Side-chain replacements in an antibody Fv modelled against a winged helix protein

The target was a bacterial winged helix DNA-binding domain-containing protein.

Target sequence: MVKTRPAFNPIVHPAHRLQICSFLAGVKEGEFRPLREELGVSDSVLSKQLRILEEAGYVALRKAPVAGKGRVRTWITLTRPGKRALESHIAALHRMTRGALPVA

Starting antibody Fv, numbered sequentially along each chain: VH: EVQLVQSGAEVKKPGESLKISCKGSGYSFTIFVIGWVRQMPGKGLEWMGYIFPISDETRYSEKFKVQVTISADKSISTAYLQWSSLKASDTAMYYCARFLPYDPSRGPNFVWGQGTLVTVSS VL: DIVMTQTPLSLSVTPGQPASISCRSSQSLLRSNGNNGLHWYLQKPGQSPQLLIYEASNRASGVPDRFSGSGSGTDFTLKISRVEAEDVGVYYCMQILQSLLTFGQGTKVEIK

In silico complex, binder last:
Amino acid sequence: MVKTRPAFNPIVHPAHRLQICSFLAGVKEGEFRPLREELGVSDSVLSKQLRILEEAGYVALRKAPVAGKGRVRTWITLTRPGKRALESHIAALHRMTRGALPVA
Amino acid sequence: EVQLVQSGAEVKKPGESLKISCKGSGYSFTIFVIGWVRQMPGKGLEWMGYIFPISDETRYSEKFKVQVTISADKSISTAYLQWSSLKASDTAMYYCARFLPYDPSRGPNFVWGQGTLVTVSS
Amino acid sequence: DIVMTQTPLSLSVTPGQPASISCRSSQSLLRSNGNNGLHWYLQKPGQSPQLLIYEASNRASGVPDRFSGSGSGTDFTLKISRVEAEDVGVYYCMQILQSLLTFGQGTKVEIK
């Protein structure tokens, strides 16, 4: 079994981006509105954070236009590189907290 | 869809060993804590302990720390609860549950398995 | 271990009437960020527990607004403004403050 190598990731570390990656790691595919509601942010804030993650190659966005004009559903997935970046980052955080869970 | 699927019901005799499983699907297994909860017949929920698969660290509540072993196999996204020698008092429903331990602003959503009924009788 | 104490342990309610469940912890569940590590679950007959309220007062997705949670520190309350037949089951408070979790004893809610 290959162990996850700890590696702090400054793209994943900021609070909103860590929340986004963690949310996506918990599902097969996330939808924009539920994710925004989970974070408690505006559309523009979430869109900006998703663009940063997409430019890093960590998420992929898929849009499905709706026939009723003005409505577009955006689906987000964590890419394989995004999964690896998140896992290595979490391993680094775990080492920094000396094995204690960082949240409870 | 995110699921935790547990192994089937077990009927055992005192002194036998047992290992029950909890397989996660539809999510990144290693970054979520997998915990085990006991519910004795007609009784409430009791937290037994957990494993954090990314580090293989386990933590047990004091009541259970010598009674069971919690483990995981990351390659198949599966957590286990194991007894080396069952007792009649181990008769209970056992749930696995996952949560995300490091998201303090939203609290992780627990996803629960369907439960595994373990019956230990002579 | 943090001890969670629920009252009452059993509650028989006429449909449409309110219900109130109390949960007391042996130590404060208030985090430095102002949130409480206290969640409420409903276990319907024959089902796994389902989340109703997280961080003392936030309704989980899909939970009807007749459910509300309040309290902070050591004292918490779950209220059902009008009990319906589908609300039957056992309600648990659960603390998740650090590495180990504990549940309240449960409150069985029945319809008269």

All structures and binding effects described here were inferred by computation, and none was measured.

The first mutant combined F to R at heavy position 52 with Y to M at heavy position 102, and predicted binding deteriorated. Heavy F52, in CDR-H2, had rested on target H94 and L101. Heavy Y102, in CDR-H3, had lain against target L18, S22, I90 and P102 and hydrogen-bonded to S22. The mutant could not be placed reliably on the target. Losing these aromatic contacts was a plausible cause, but the two replacements could not be judged separately.

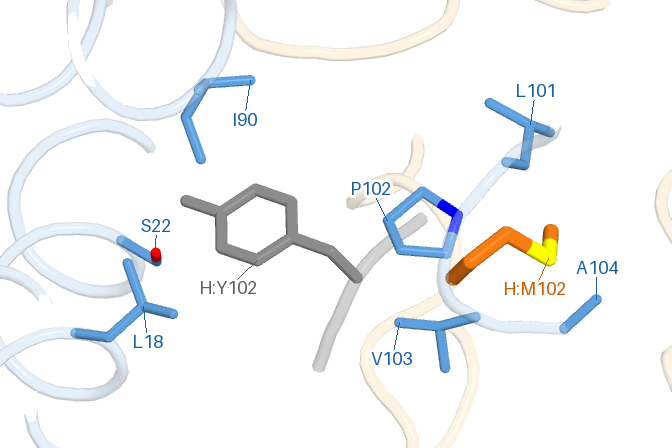
Y to M at heavy position 102, overlaid on the earlier pose, with the old side chain gray, the new one orange, and target L18, S22, I90, L101, P102, V103 and A104 blue. Only one of the repeated predictions is pictured each time, with dashes for its possible hydrogen bonds; the description keeps to bonds found in a majority of the models.

For S to E at heavy position 55, in CDR-H2, the predicted binding outlook was neutral. The serine had hydrogen-bonded to target H94, whereas the glutamate leaned on H94 and formed a salt bridge with target R95. Heavy I54 meanwhile lost contact with target I90 and A91, which may have offset the new charge pair. The starting design remained the current lead.

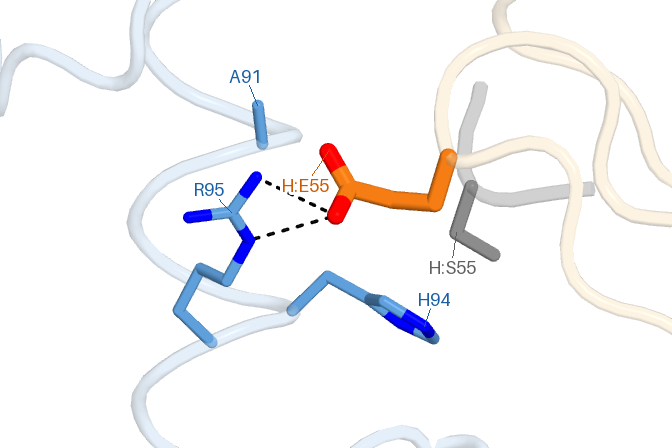
S to E at heavy position 55, beside target A91, H94 and R95.

The mutant carrying P to K at heavy position 101 and I to T at light position 96 was predicted to engage the target about as strongly as the current lead. In CDR-H3, the lysine exchanged the proline's contact with target L101 for contacts with G99 and V103, and heavy F99 also reached target V103. In CDR-L3, light I96 had lacked a steady partner, and the threonine only grazed target V103. Neither replacement was kept.

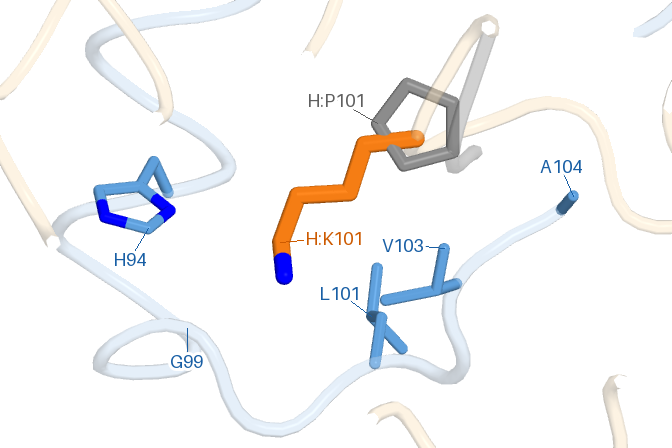
P to K at heavy position 101, with target H94, G99, L101, V103 and A104.

The next replacement was L to V at light position 97, under which computed binding held. The leucine had brushed target A104, and the valine brushed target P102 instead. This CDR-L3 site probably contributed too little for a smaller hydrophobic side chain to matter.

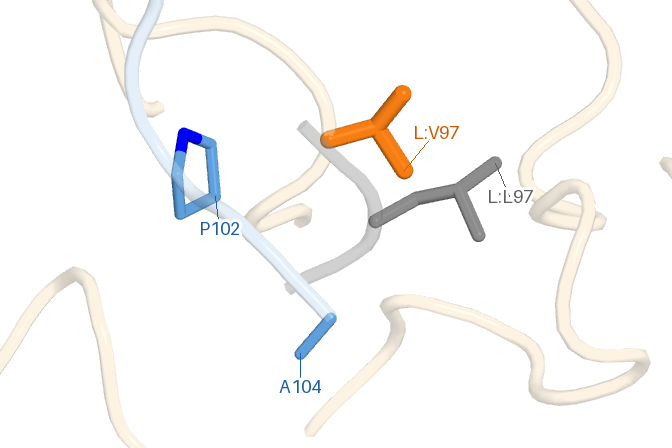
L to V at light position 97, near target P102 and A104.

If the binder took on F to H at heavy position 52 and S to T at heavy position 55, its engagement was expected to be preserved. Both new side chains met target H94, although the phenylalanine's contact with target L101 and the serine's hydrogen bond were gone. The binder shifted, bringing heavy E57 against target H94 and heavy P104 against target Q19, while light S99 hydrogen-bonded to the backbone of target G99. These gains may have balanced the losses, and the current lead stood.

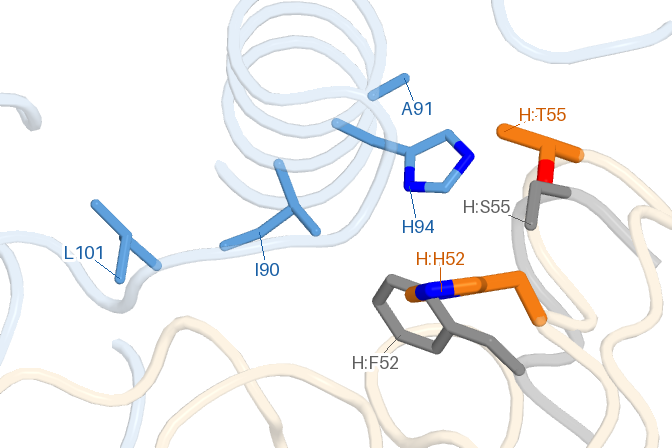
F to H at heavy position 52 and S to T at heavy position 55, with target I90, A91, H94 and L101.

With I to F at light position 96, the modelled complex seemed about as tightly bound as before. The larger ring reached target A104, where the isoleucine had made no lasting contact. Touching the very end of the target chain apparently offered little, and the replacement was not retained.

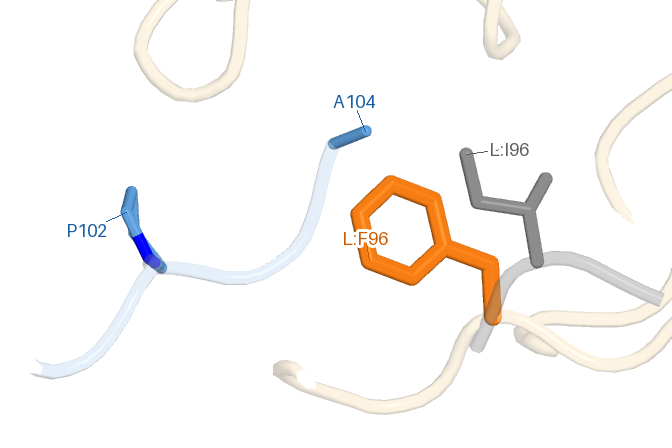
I to F at light position 96, near target P102 and A104.

The result for S to L at heavy position 28 was a large improvement in predicted binding. In CDR-H1, the serine had touched target A25 and shared a backbone-to-backbone hydrogen bond with it. Leucine kept both interactions and extended to target K83 and E87. Although charged at their tips, these helical residues have hydrocarbon stems that a leucine can cover. That added packing probably explained the gain, which came even though heavy I54 lost contact with target I90. This mutant became the current lead.

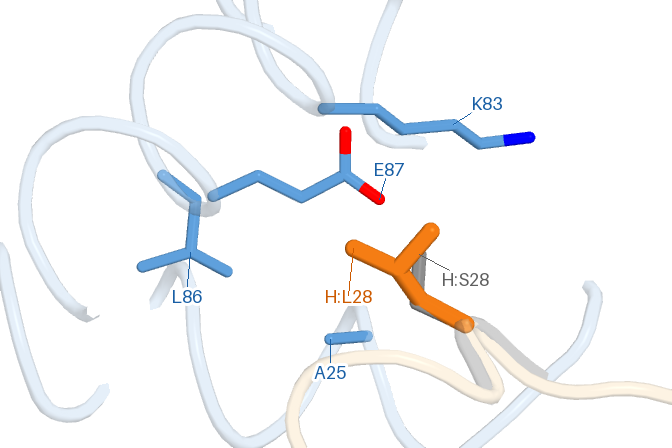
S to L at heavy position 28, among target A25, K83, L86 and E87.

For T to Y at heavy position 30 together with F to T at heavy position 32, the predicted outlook was strongly negative. Heavy T30 had touched and hydrogen-bonded to target E87, while heavy F32 had covered target A25 and G26. No dependable arrangement of the complex emerged. Crowding by the tyrosine, loss of the phenylalanine ring, or both could have unsettled CDR-H1.

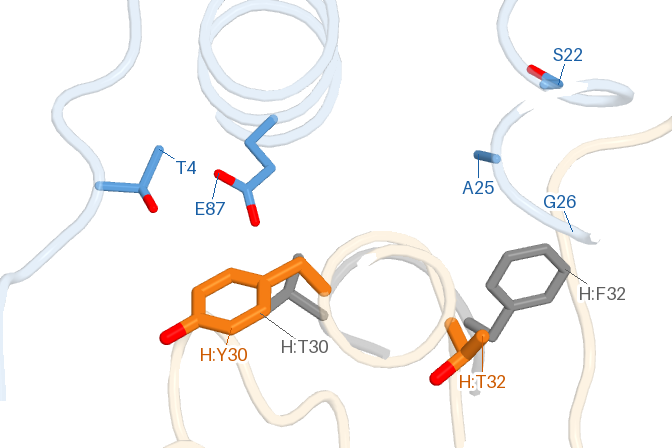
T to Y at heavy position 30 and F to T at heavy position 32, overlaid on the earlier pose with target T4, S22, A25, G26 and E87.

The mutant with L to N at heavy position 28 was predicted to engage the target far less strongly than the current lead. The leucine had spanned target A25, K83 and E87, but with asparagine the binder's placement became uncertain. Asparagine is similar in size yet polar, which suggested that leucine's advantage lay in its hydrophobic surface as well as its reach.

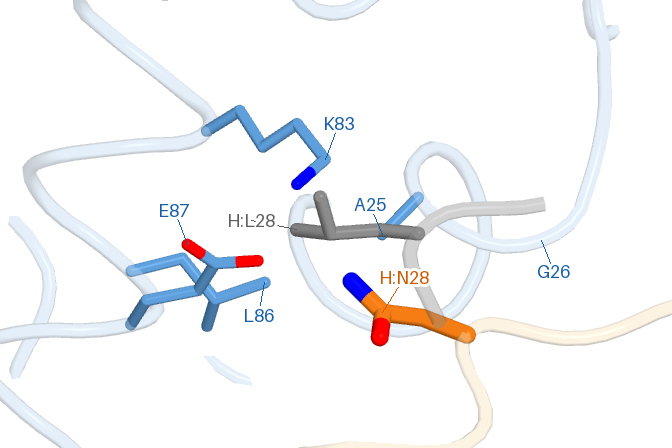
L to N at heavy position 28, with target A25, G26, K83, L86 and E87.

Next came R to V at light position 31, in CDR-L1, and computed binding held. The arginine had only skimmed target A104, and the valine found no consistent partner. A hydrogen bond appeared between heavy S105 and target E38 without evident benefit, and the arginine was retained.

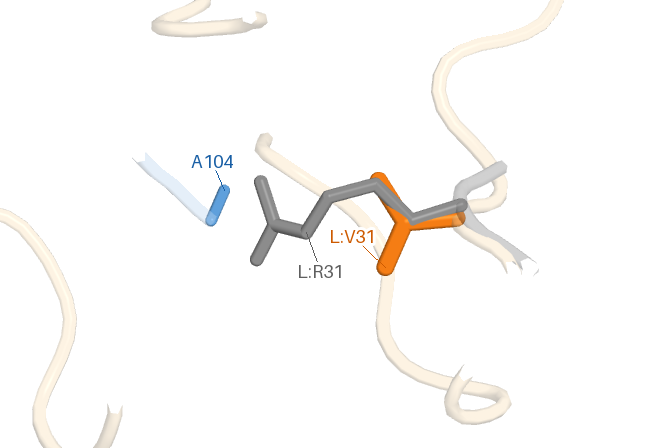
R to V at light position 31, near target A104, with the old binder overlaid on the new pose.

If the binder took on T to M at heavy position 30, its engagement was expected to be impaired. Methionine still lay against target E87 but lacked the hydroxyl with which threonine can donate a hydrogen bond. Heavy I54 regained contact with target I90, apparently without making up the difference. The lost bond to E87 was the likeliest explanation.

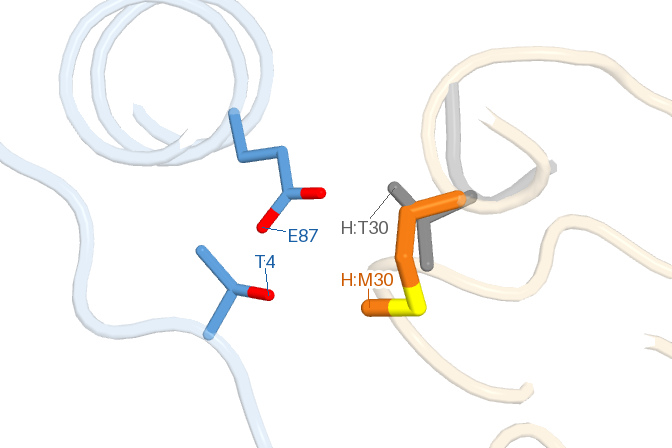
T to M at heavy position 30, beside target T4 and E87.

With F to T at heavy position 52 and S to L at heavy position 55, the modelled complex seemed much more loosely bound. In the current lead, heavy F52 contacted target I90 and H94, and threonine kept only H94. The leucine touched target A91 in place of the serine's hydrogen bond to H94. The binder shifted and formed some new contacts, but heavy L28, F32 and Y50 parted from target E87, A25 and L101, respectively. Since histidine had been tolerated at heavy position 52, a flat ring may have mattered there, although this site was never changed alone.

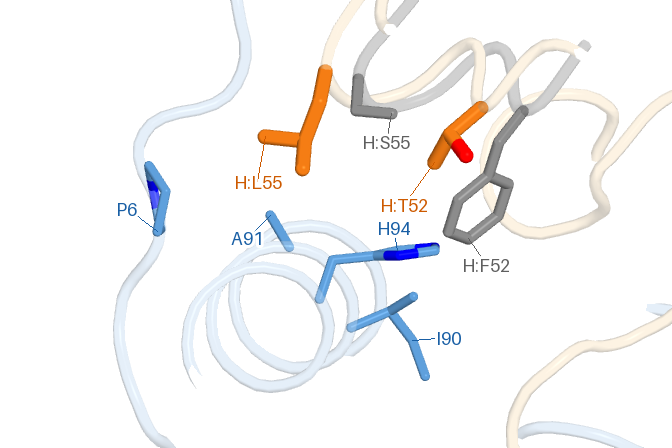
F to T at heavy position 52 and S to L at heavy position 55, with target P6, I90, A91 and H94.

The result for I to H at heavy position 54 was a deterioration in predicted binding. The isoleucine, in CDR-H2, had nestled against target T4, E87 and A91. Histidine kept the latter two contacts, reached target K3 and hydrogen-bonded to the backbone of T4, and further hydrogen bonds formed elsewhere. However, heavy L28 lost target E87, heavy I31 lost target A25, and heavy S55 lost its bond to target H94. The new polar contacts seemed to be worth less than those displaced.

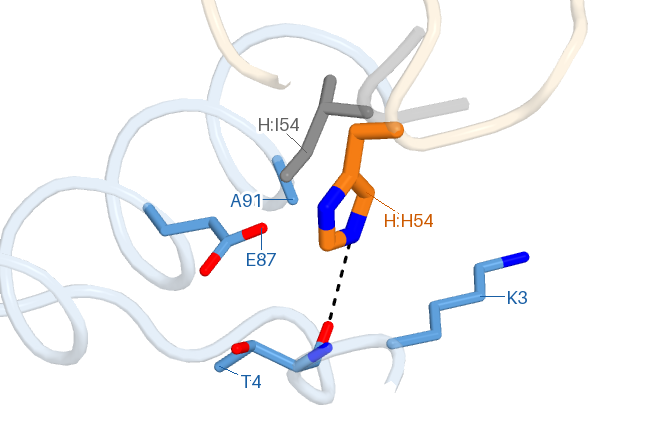
I to H at heavy position 54, among target K3, T4, E87 and A91.

For R to I at light position 31, the predicted outlook was neutral. Like the arginine, isoleucine made only glancing contact with target A104. Target E38 lost a salt bridge to heavy R106 but gained packing and a hydrogen bond from heavy S105. As with valine, this peripheral site appeared indifferent to losing its charge, and the current lead was unchanged.

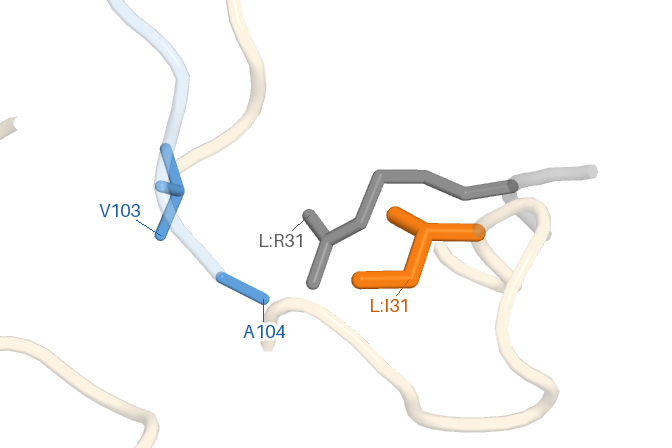
R to I at light position 31, near target V103 and A104.

The mutant with I to K at heavy position 54 was predicted to engage the target far less strongly than the current lead. Lysine might in principle have paired with target E87, but no trustworthy binding geometry was obtained. Together with the histidine result, this suggested that the patch formed by target T4, E87 and A91 preferred a compact nonpolar side chain.

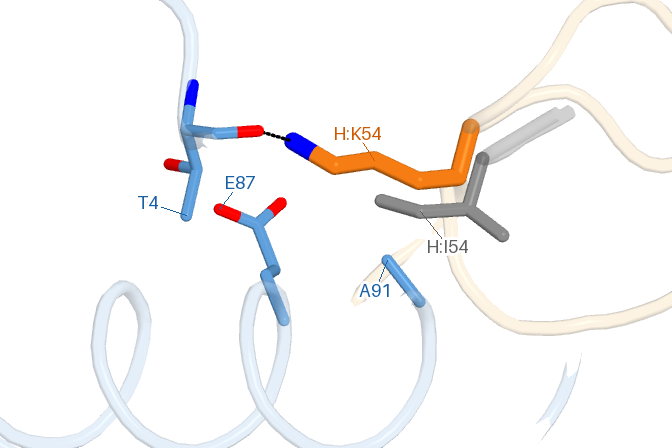
I to K at heavy position 54, with target T4, E87 and A91.

Next came S to E at heavy position 55 paired with F to Y at heavy position 99, and computed binding improved. The glutamate gave up the serine's hydrogen bond to target H94, lay along target A91, H94 and R95, and formed a salt bridge with R95. Neither aromatic residue at heavy position 99, in CDR-H3, contacted the target steadily, but a potentially repulsive approach between heavy D103 and target E38 disappeared. Because the glutamate alone had been neutral in the starting design and the tyrosine was never tested alone, neither could take sole credit. Both joined heavy L28 in the current lead.

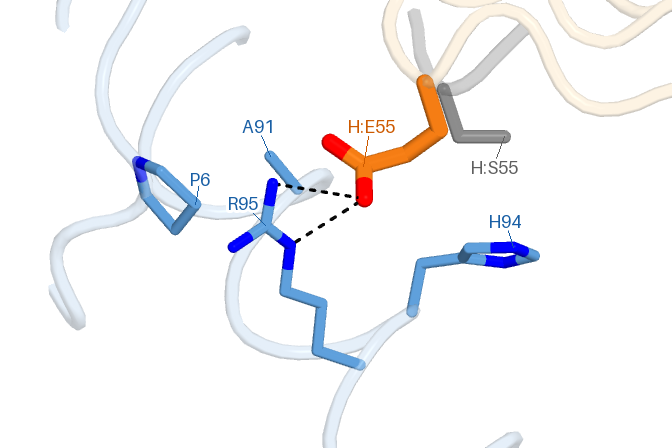
S to E at heavy position 55, beside target P6, A91, H94 and R95.

If the binder then took on P to K at heavy position 101, its engagement was expected to be enhanced. The proline had no stable target contact in the current lead, whereas lysine stretched along target H94 and hydrogen-bonded to the backbone of target G99. A long stem ending in a hydrogen-bond donor plausibly suited both partners. The same replacement had been neutral earlier, alongside light T96, so its value probably depended on the rest of the binder. It was carried forward.

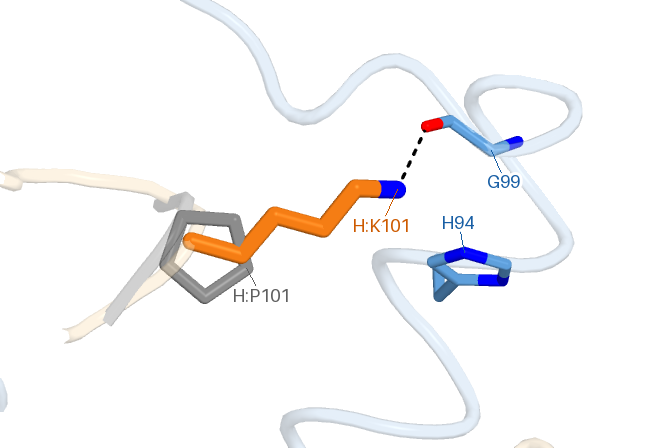
P to K at heavy position 101, with target H94 and G99.

This last mutant was the best design overall and was predicted to bind far better than the start. It carried S to L at position 28, S to E at position 55, F to Y at position 99 and P to K at position 101, all in the heavy chain.

Final sequence: VH: EVQLVQSGAEVKKPGESLKISCKGSGYLFTIFVIGWVRQMPGKGLEWMGYIFPIEDETRYSEKFKVQVTISADKSISTAYLQWSSLKASDTAMYYCARYLKYDPSRGPNFVWGQGTLVTVSS VL: DIVMTQTPLSLSVTPGQPASISCRSSQSLLRSNGNNGLHWYLQKPGQSPQLLIYEASNRASGVPDRFSGSGSGTDFTLKISRVEAEDVGVYYCMQILQSLLTFGQGTKVEIK

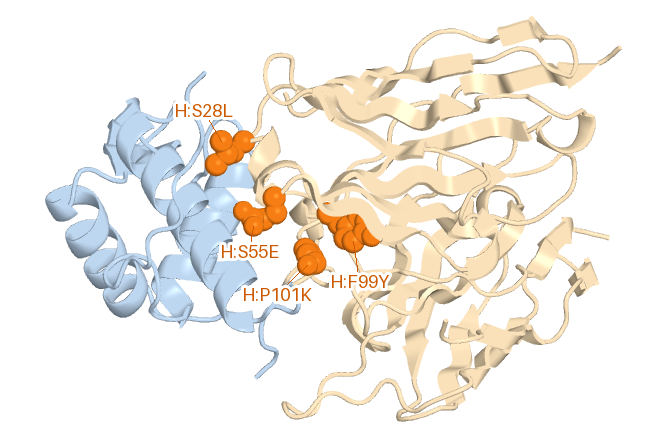
The whole final complex, with the target pale blue, the binder pale orange and the side chains that differ from the start as orange spheres.

Taken together, the predictions favored an interface carried by the heavy chain, with little to gain at the light positions tested. In CDR-H1, they favored a hydrophobic leucine at position 28 against target A25, K83 and E87, and a small hydrogen-bond donor at position 30 for target E87, with heavy I31 and F32 covering the surface around target A25. In CDR-H2, they favored a compact nonpolar residue at position 54 and, less certainly, a ring at position 52 against target H94 and a glutamate at position 55 facing target R95. In CDR-H3, the preferred design had lysine at position 101 reaching target H94 and G99, and kept tyrosine at position 102 bonded to target S22. The predictions argued against asparagine at heavy position 28, methionine at 30, and histidine or lysine at 54, and against the paired replacements that left heavy position 32, 52 or 102 without an aromatic ring.